# Substitutions in an antibody Fv against a Paenibacillus hydroxyacylglutathione hydrolase

Target, a Zn-dependent hydroxyacylglutathione hydrolase from Paenibacillus (possibly one domain of it): MTAREMHAQEVAMKAIDREELFILDVRNPSDFEEWKIEGRNFQLLNIPYFDLIDGVEEILDQIPSELEVLVVCAKEGSSIMVADMLAEQGRSVAYLKGGMKAGANILYR

Starting Fv: VH: EVQLQQSGPGLVKPSQTLSLTCAISGDSIDSAKVSWNWIRQSPSRGLEWLGRTRYRSKWYNDYAVSVKSRITINPDTSKNQFSLQLNSVTPEDTAVYYCARRLKIKGGDSAIIFFDVWGQGTMVTVSS VL: QAVVTQPASVSGSPGQSITISCTGTSSDFFGFLPVSWYQQHPGKAPKLIIYENSSRPSGISYRFSGSKSGNTASLTISGLQAEDEANYYCSSHVRGTSFGGGTKVTVL

Structure prediction before any mutation:
Amino acid sequence: MTAREMHAQEVAMKAIDREELFILDVRNPSDFEEWKIEGRNFQLLNIPYFDLIDGVEEILDQIPSELEVLVVCAKEGSSIMVADMLAEQGRSVAYLKGGMKAGANILYR
Amino acid sequence: EVQLQQSGPGLVKPSQTLSLTCAISGDSIDSAKVSWNWIRQSPSRGLEWLGRTRYRSKWYNDYAVSVKSRITINPDTSKNQFSLQLNSVTPEDTAVYYCARRLKIKGGDSAIIFFDVWGQGTMVTVSS
Amino acid sequence: QAVVTQPASVSGSPGQSITISCTGTSSDFFGFLPVSWYQQHPGKAPKLIIYENSSRPSGISYRFSGSKSGNTASLTISGLQAEDEANYYCSSHVRGTSFGGGTKVTVL
Repeated sequence: MTAREMHAQEVAMKAIDREELFILDVRNPSDFEEWKIEGRNFQLLNIPYFDLIDGVEEILDQIPSELEVLVVCAKEGSSIMVADMLAEQGRSVAYLKGGMKAGANILYR
Repeated sequence: EVQLQQSGPGLVKPSQTLSLTCAISGDSIDSAKVSWNWIRQSPSRGLEWLGRTRYRSKWYNDYAVSVKSRITINPDTSKNQFSLQLNSVTPEDTAVYYCARRLKIKGGDSAIIFFDVWGQGTMVTVSS
Repeated sequence: QAVVTQPASVSGSPGQSITISCTGTSSDFFGFLPVSWYQQHPGKAPKLIIYENSSRPSGISYRFSGSKSGNTASLTISGLQAEDEANYYCSSHVRGTSFGGGTKVTVL
């Protein structure tokens, strides 16, 4: 399985419509603390990509199997890799096109 | 000082199982930040990573797609060694086999990743 | 498995500088993970000579330098010597490990 691409506009609409979304943010904790994607029914988890380079099996118990998972990073390279790993593990997964940097104009509050 | 010592037969018949062992001295097989890898080398394919085992509260294995259906890597904590088993070998599996330790260290915003210790190599010929 | 390419051979005379390229076919190779380089003499195990694109381990000659720009990493050997005649491999560690096909360096 491969992850789908999700655009910032879709994320913003999910937040407005109060849809459930699980966001795995693979940036360093300082970037995550500075700002993050938020929504009323969104769940957020921050695990730096460094801890995931070799695979995602160790953290699968923290990733829901019944929600779509959106993986984000600053741009998109590491998020694509992690999203593909999660899809291979049977998760419904997307990555944020252009990452947090490209999405900031729409998603930053 | 970390050393890796390989052992195992150098001749294997087609369709049988290739088995090698790598003994570790100067480090523990369940050390954090490392993984224990098998890499082979042939004139036609150069260096080829086969897989690894690593400990993070339990054992995790990763295998190259090209051999995933035939390969097993087993850690043995009591002997401080790890093994390679490659099933159903053909002459195309003829190669020098290396075990190697891979180090992963956080370096600022990036990962520092390299193989720092290698075994001596074992020439394995697959022939009738 | 990520695909990386190296030239099959490079040659130079003693005292010259040579450069070996390592080019990724995917932005994932050069997006966020550093490259390492290994030297291998015949009959010997590979030996780490460059990590983190440009860093030398203790005991590696200053004649070896590395860089990475865009989709290409480079290893440069300056002041070429007979003992530099060997095979050289670049590597990346996306999802596993990919090695380049290796470059045979010949000292003329």

The site is largely helical. On the target, Y49, F50, I53 and M81 offer hydrophobic surface, while D54, E57, E58 and E88 supply negative charge. The starting heavy chain surrounds target D54 with basic residues and covers F50, and the light chain lies against Y49, G77, S78 and M81. Numbering is sequential along each chain. All structures and binding outcomes here are computed, and none has been tested experimentally.

## Light-chain D28E

The substitution is D to E at light-chain position 28, in CDR-L1, where the aspartate only grazes target G77. With this change, the complex is predicted to remain about as stable as before. The longer glutamate reaches target I80, but an acidic side chain probably gains little from a hydrophobic neighbor. The starting design is retained.

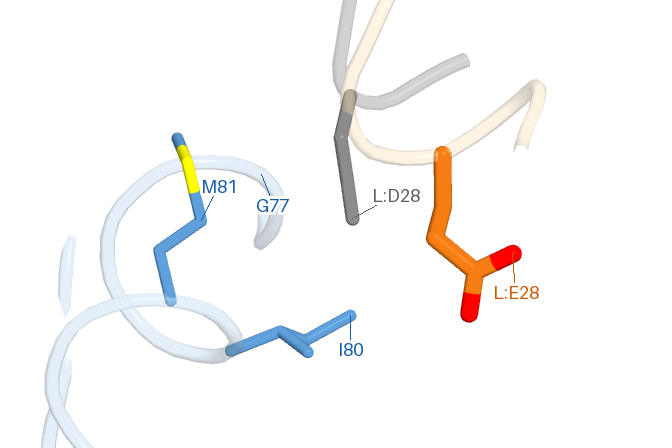
Light-chain D28E near target G77, I80 and M81, with the old side chain in gray, the new one in orange and target residues in blue. In every panel, a dashed line is a polar contact in that particular model; the text counts only contacts that most of the models share.

## Heavy-chain R54Y, D109Y and A111I

This variant combines heavy-chain R to Y at position 54, D to Y at 109 and A to I at 111. R54 rests on target D54 and hydrogen-bonds to its backbone, D109 hydrogen-bonds to target N28, and A111 touches target F50. If these substitutions are made, the Fv is expected to bind worse.

Y54 only brushes target E58, Y109 lies against N28, and I111 contacts F50 and I53. Heavy-chain K104 also loses its hold on target F50. Trading hydrogen bonds for bulk may be the cost, although no single substitution can be blamed. None is kept.

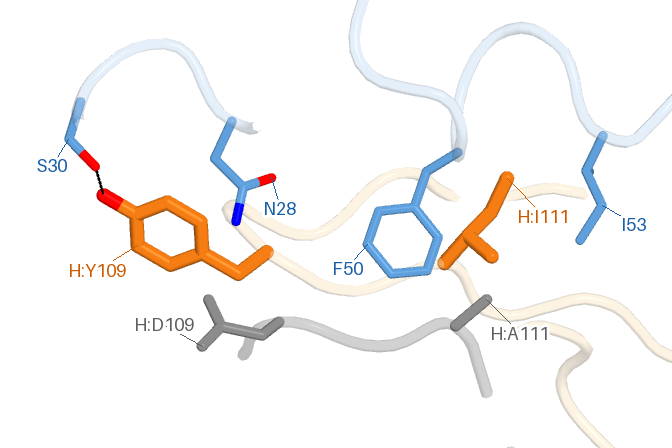
Heavy-chain A111I and D109Y with target N28, S30, F50 and I53.

## Heavy-chain R56E

R to E at heavy-chain position 56 replaces a CDR-H2 arginine in marginal contact with target E58. The predicted result is a loss of binding. The glutamate sits close to target D54 and E58, and heavy-chain R52 loses its hydrogen bond to the D54 backbone. Repulsion between like charges is the likely cause, and R56 stays.

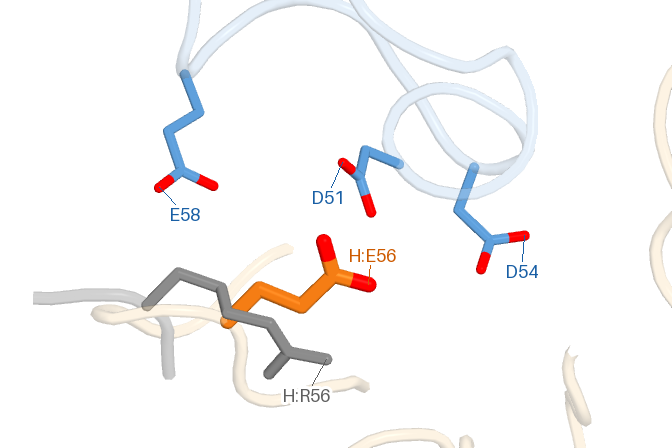
Heavy-chain R56E with target D51, D54 and E58.

## Light-chain F29Y

F to Y at light-chain position 29 alters a CDR-L1 residue with no consistent target contact. According to the structural model, the substitution increases binding. Y29 lies against target I80, M81 and D84 and hydrogen-bonds to D84. Tyrosine plausibly suits this boundary because its ring covers hydrophobic side chains while its hydroxyl can pair with the carboxylate. This variant becomes the best design so far.

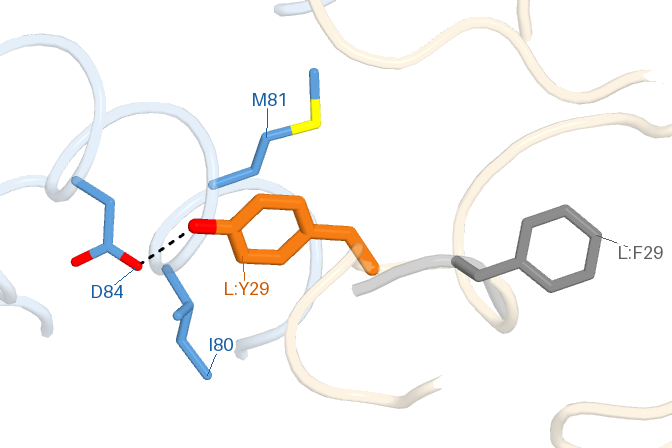
Light-chain F29Y with target I80, M81 and D84, the old binder superposed on the new pose.

## Heavy-chain A111R with light-chain F32L and V94L

Added to the Y29 design are A to R at heavy-chain position 111, F to L at light-chain position 32 and V to L at light-chain position 94. The old residues touch target F50, G77 and M81, respectively. With these engineered in, the target is predicted to find the Fv a tighter partner.

R111 spans target Y49 and F50. L32 contacts G77 and S78 and hydrogen-bonds to Y49 through its backbone, and L94 reaches I53, M81 and M85. Fuller coverage of the hydrophobic surface may explain the gain, but the credit belongs to the group. All three are carried forward.

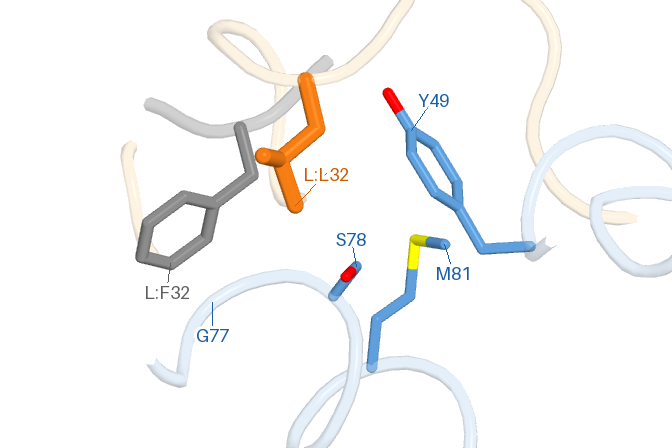
Light-chain F32L with target Y49, G77, S78 and M81.

## Heavy-chain D109Y

D to Y at heavy-chain position 109 is now made alone. In the best design so far, this CDR-H3 aspartate makes only slight contact with target N28. After the substitution, the modelled complex holds together about as well as before. The tyrosine rests on N28, while the salt bridge from light-chain R95 to target E88 disappears. These changes may offset each other, or position 109 may matter little. D109 is retained.

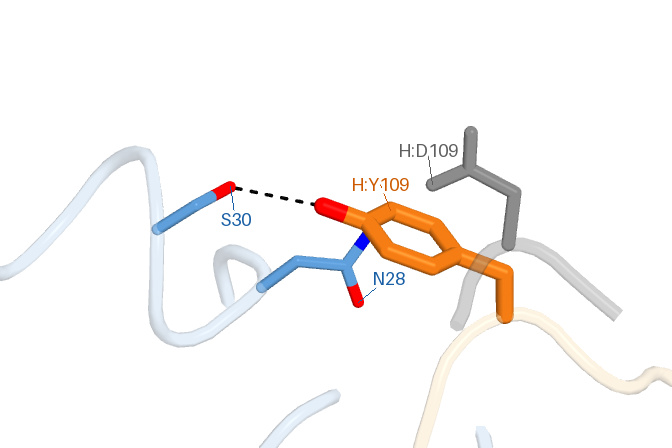
Heavy-chain D109Y with target N28 and S30.

## Heavy-chain I113L

I to L at heavy-chain position 113 reshapes a CDR-H3 side chain that lies against target F50. If it is made, the Fv is expected to bind about equally well. L113 contacts target I53 and D54 instead. Heavy-chain K104 lets go of F50, while heavy-chain R54 and R56 gain salt bridges. The contacts appear to be redistributed without net benefit, and I113 stays.

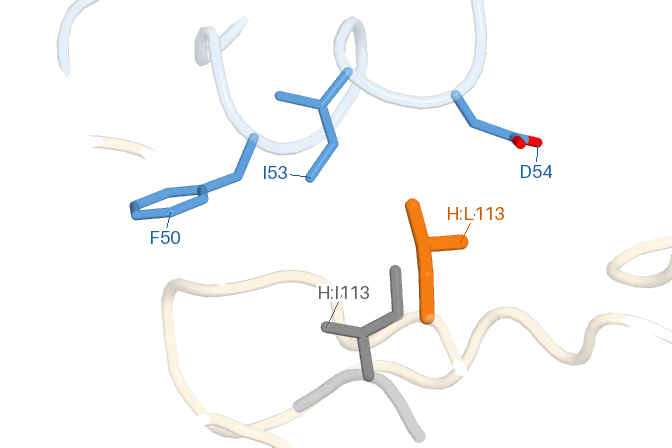
Heavy-chain I113L with target F50, I53 and D54.

## Heavy-chain K106R with light-chain P34H and R95G

The substitutions are K to R at heavy-chain position 106, P to H at light-chain position 34 and R to G at light-chain position 95. K106 touches target P48 and F50, and P34 also touches F50. R95 forms a salt bridge with target E88 and a backbone-to-backbone hydrogen bond with I53. The computed verdict is a large loss of binding.

Neither R106 nor H34 holds a stable contact, and G95 merely skims the target. Heavy-chain K104 and I113 also lose interactions with target F50. Uncovering that ring while removing a salt bridge probably accounts for the result, though the individual shares are unresolved. The variant is discarded.

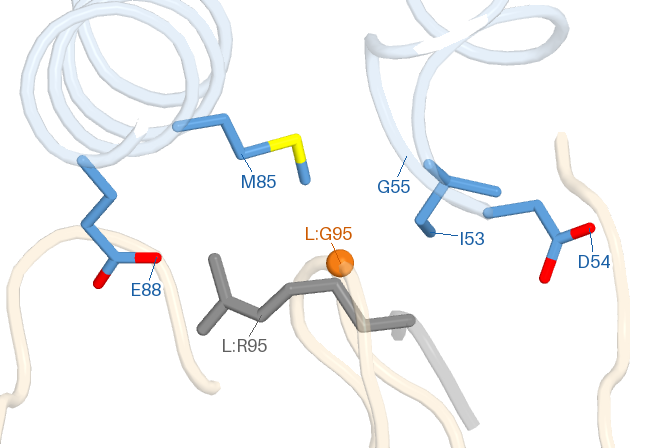
Light-chain R95G with target I53, D54, G55, M85 and E88.

## Heavy-chain R54L

R to L at heavy-chain position 54 replaces an arginine that now forms a salt bridge with target E58. In the structural model, binding is essentially unaffected. The leucine makes no lasting contact, and heavy-chain K106 gains a salt bridge with target D51. The E58 pairing therefore seems dispensable or readily compensated. R54 is retained.

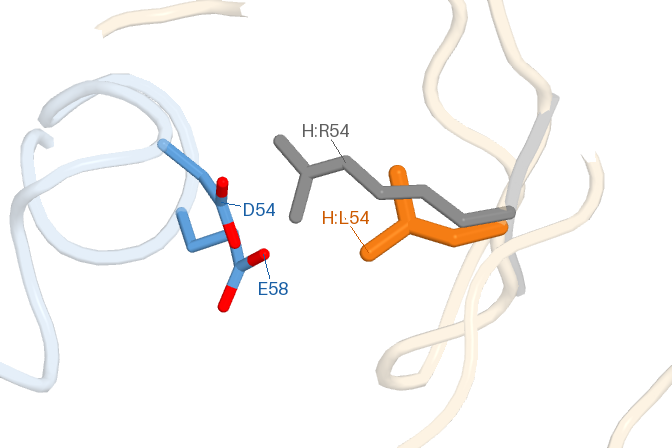
Heavy-chain R54L with target D54 and E58.

## Heavy-chain K104L

K to L at heavy-chain position 104 replaces a lysine that rests on target F50, hydrogen-bonds to its backbone and forms a salt bridge with target D54. The target is predicted to find this Fv a largely unchanged partner. L104 only lies against D54, but heavy-chain R56 gains salt bridges with target D54 and E58, and heavy-chain R54 gains one with E57. These arginines may make up for the missing charge. K104 stays.

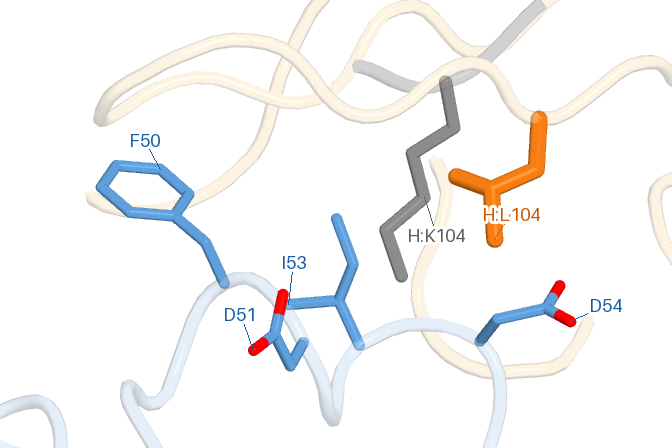
Heavy-chain K104L with target F50, D51, I53 and D54.

## Light-chain L32I

L to I at light-chain position 32 changes a residue that contacts target G77 and S78 and hydrogen-bonds to Y49 through its backbone. Owing to this substitution, the complex is predicted to strengthen. I32 keeps the hydrogen bond and the S78 contact but exchanges G77 for M81. In CDR-H3, K104 and G107 gain hydrogen bonds to target D51. Branching nearer the backbone may fit the methionine better and help the neighboring loop settle. This becomes the best design so far.

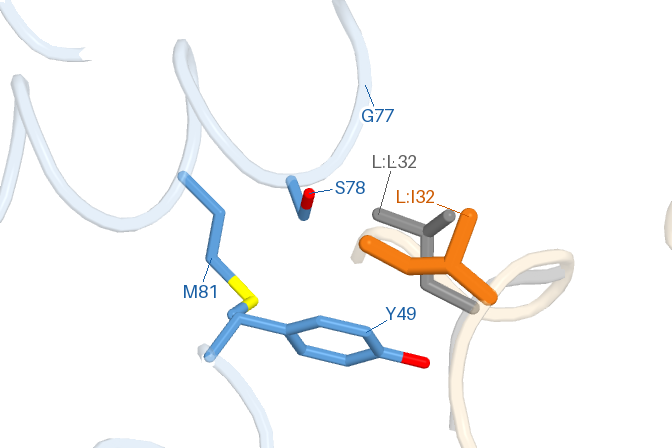
Light-chain L32I with target Y49, G77, S78 and M81.

## Heavy-chain R102M and R111A with light-chain L94V

This variant makes R to M at heavy-chain position 102 and restores two starting residues, through R to A at heavy-chain position 111 and L to V at light-chain position 94. R102 forms a salt bridge with target D54, R111 hydrogen-bonds to Y49 and covers F50, and L94 touches M81. With these changes, the Fv is expected to bind far worse.

The Fv shifts on the target. M102 scarcely reaches D54, V94 only grazes D84, and A111 contacts Y49, F50 and I53 without the hydrogen bond. Heavy-chain R52 also loses its salt bridge with target D54. Poorer charge pairing and shorter side chains could both contribute. None of the three is kept.

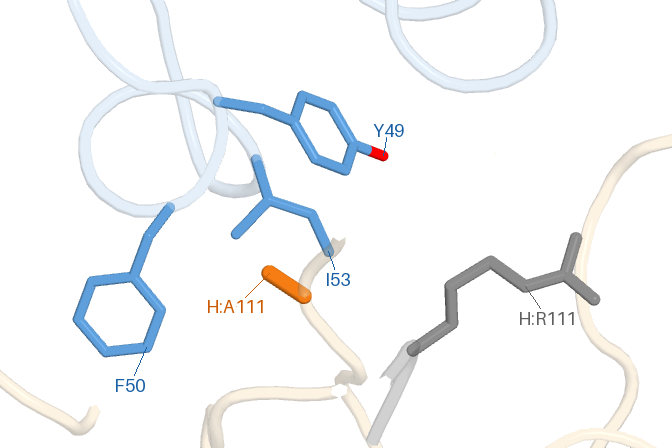
Heavy-chain R111A with target Y49, F50 and I53, the old binder superposed on the new pose.

## Heavy-chain R102K

R to K at heavy-chain position 102 exchanges one basic residue for another in the salt bridge with target D54. The prediction is a large loss of binding. K102 still forms the bridge, and the other contacts change little, so they do not explain the size of the effect. Arginine's flat guanidinium group may provide a geometry that lysine cannot. R102 is retained.

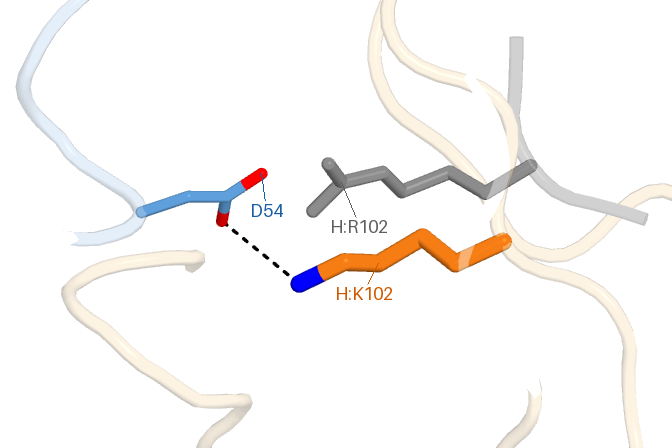
Heavy-chain R102K with target D54.

## Light-chain R95G

R to G at light-chain position 95 is now made alone. This CDR-L3 arginine lies on target M85, pairs with E88 and hydrogen-bonds to I53 backbone to backbone. According to the structural model, the substitution decreases binding. Glycine preserves the backbone bond but loses both side-chain interactions, which probably explains the decline. R95 stays.

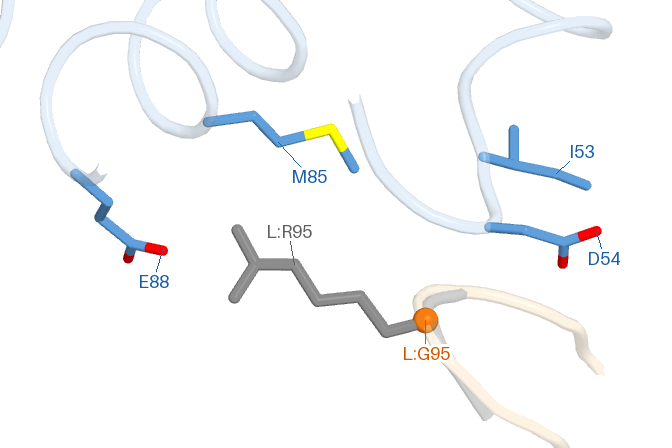
Light-chain R95G with target I53, D54, M85 and E88.

## Final design and what the target favors

The best design overall carries heavy-chain A111R and light-chain F29Y, F32I (by way of leucine) and V94L. It is predicted to bind far better than the starting Fv, with a confidently modelled interface.

Final Fv: VH: EVQLQQSGPGLVKPSQTLSLTCAISGDSIDSAKVSWNWIRQSPSRGLEWLGRTRYRSKWYNDYAVSVKSRITINPDTSKNQFSLQLNSVTPEDTAVYYCARRLKIKGGDSRIIFFDVWGQGTMVTVSS VL: QAVVTQPASVSGSPGQSITISCTGTSSDYFGILPVSWYQQHPGKAPKLIIYENSSRPSGISYRFSGSKSGNTASLTISGLQAEDEANYYCSSHLRGTSFGGGTKVTVL

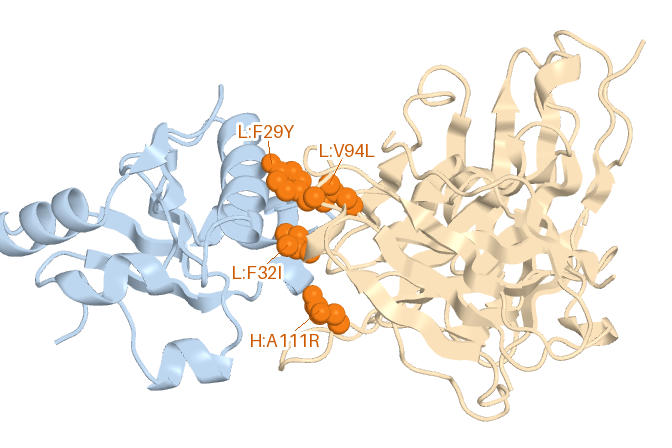
The final complex, with the target in pale blue, the binder in pale orange and side chains that differ from the start as orange spheres.

The predictions favor covering the target's hydrophobic surface with side chains that also satisfy nearby polar groups. Around target M81, they favor tyrosine at light-chain position 29, which hydrogen-bonds to D84, and isoleucine at light-chain position 32. Light-chain L94 on M81 and heavy-chain R111 on Y49 and F50 complete this coverage, although both are supported only in combination with other substitutions.

Opposite the target's acidic residues, the predictions favor arginine at heavy-chain position 102, facing D54, and at light-chain position 95, spanning M85 and E88. Heavy-chain positions 54, 104, 109 and 113 and light-chain position 28 each tolerate a single replacement without predicted gain. The predictions argue against an acidic residue at heavy-chain position 56, against lysine in place of heavy-chain R102, and against removing the side chain of light-chain R95.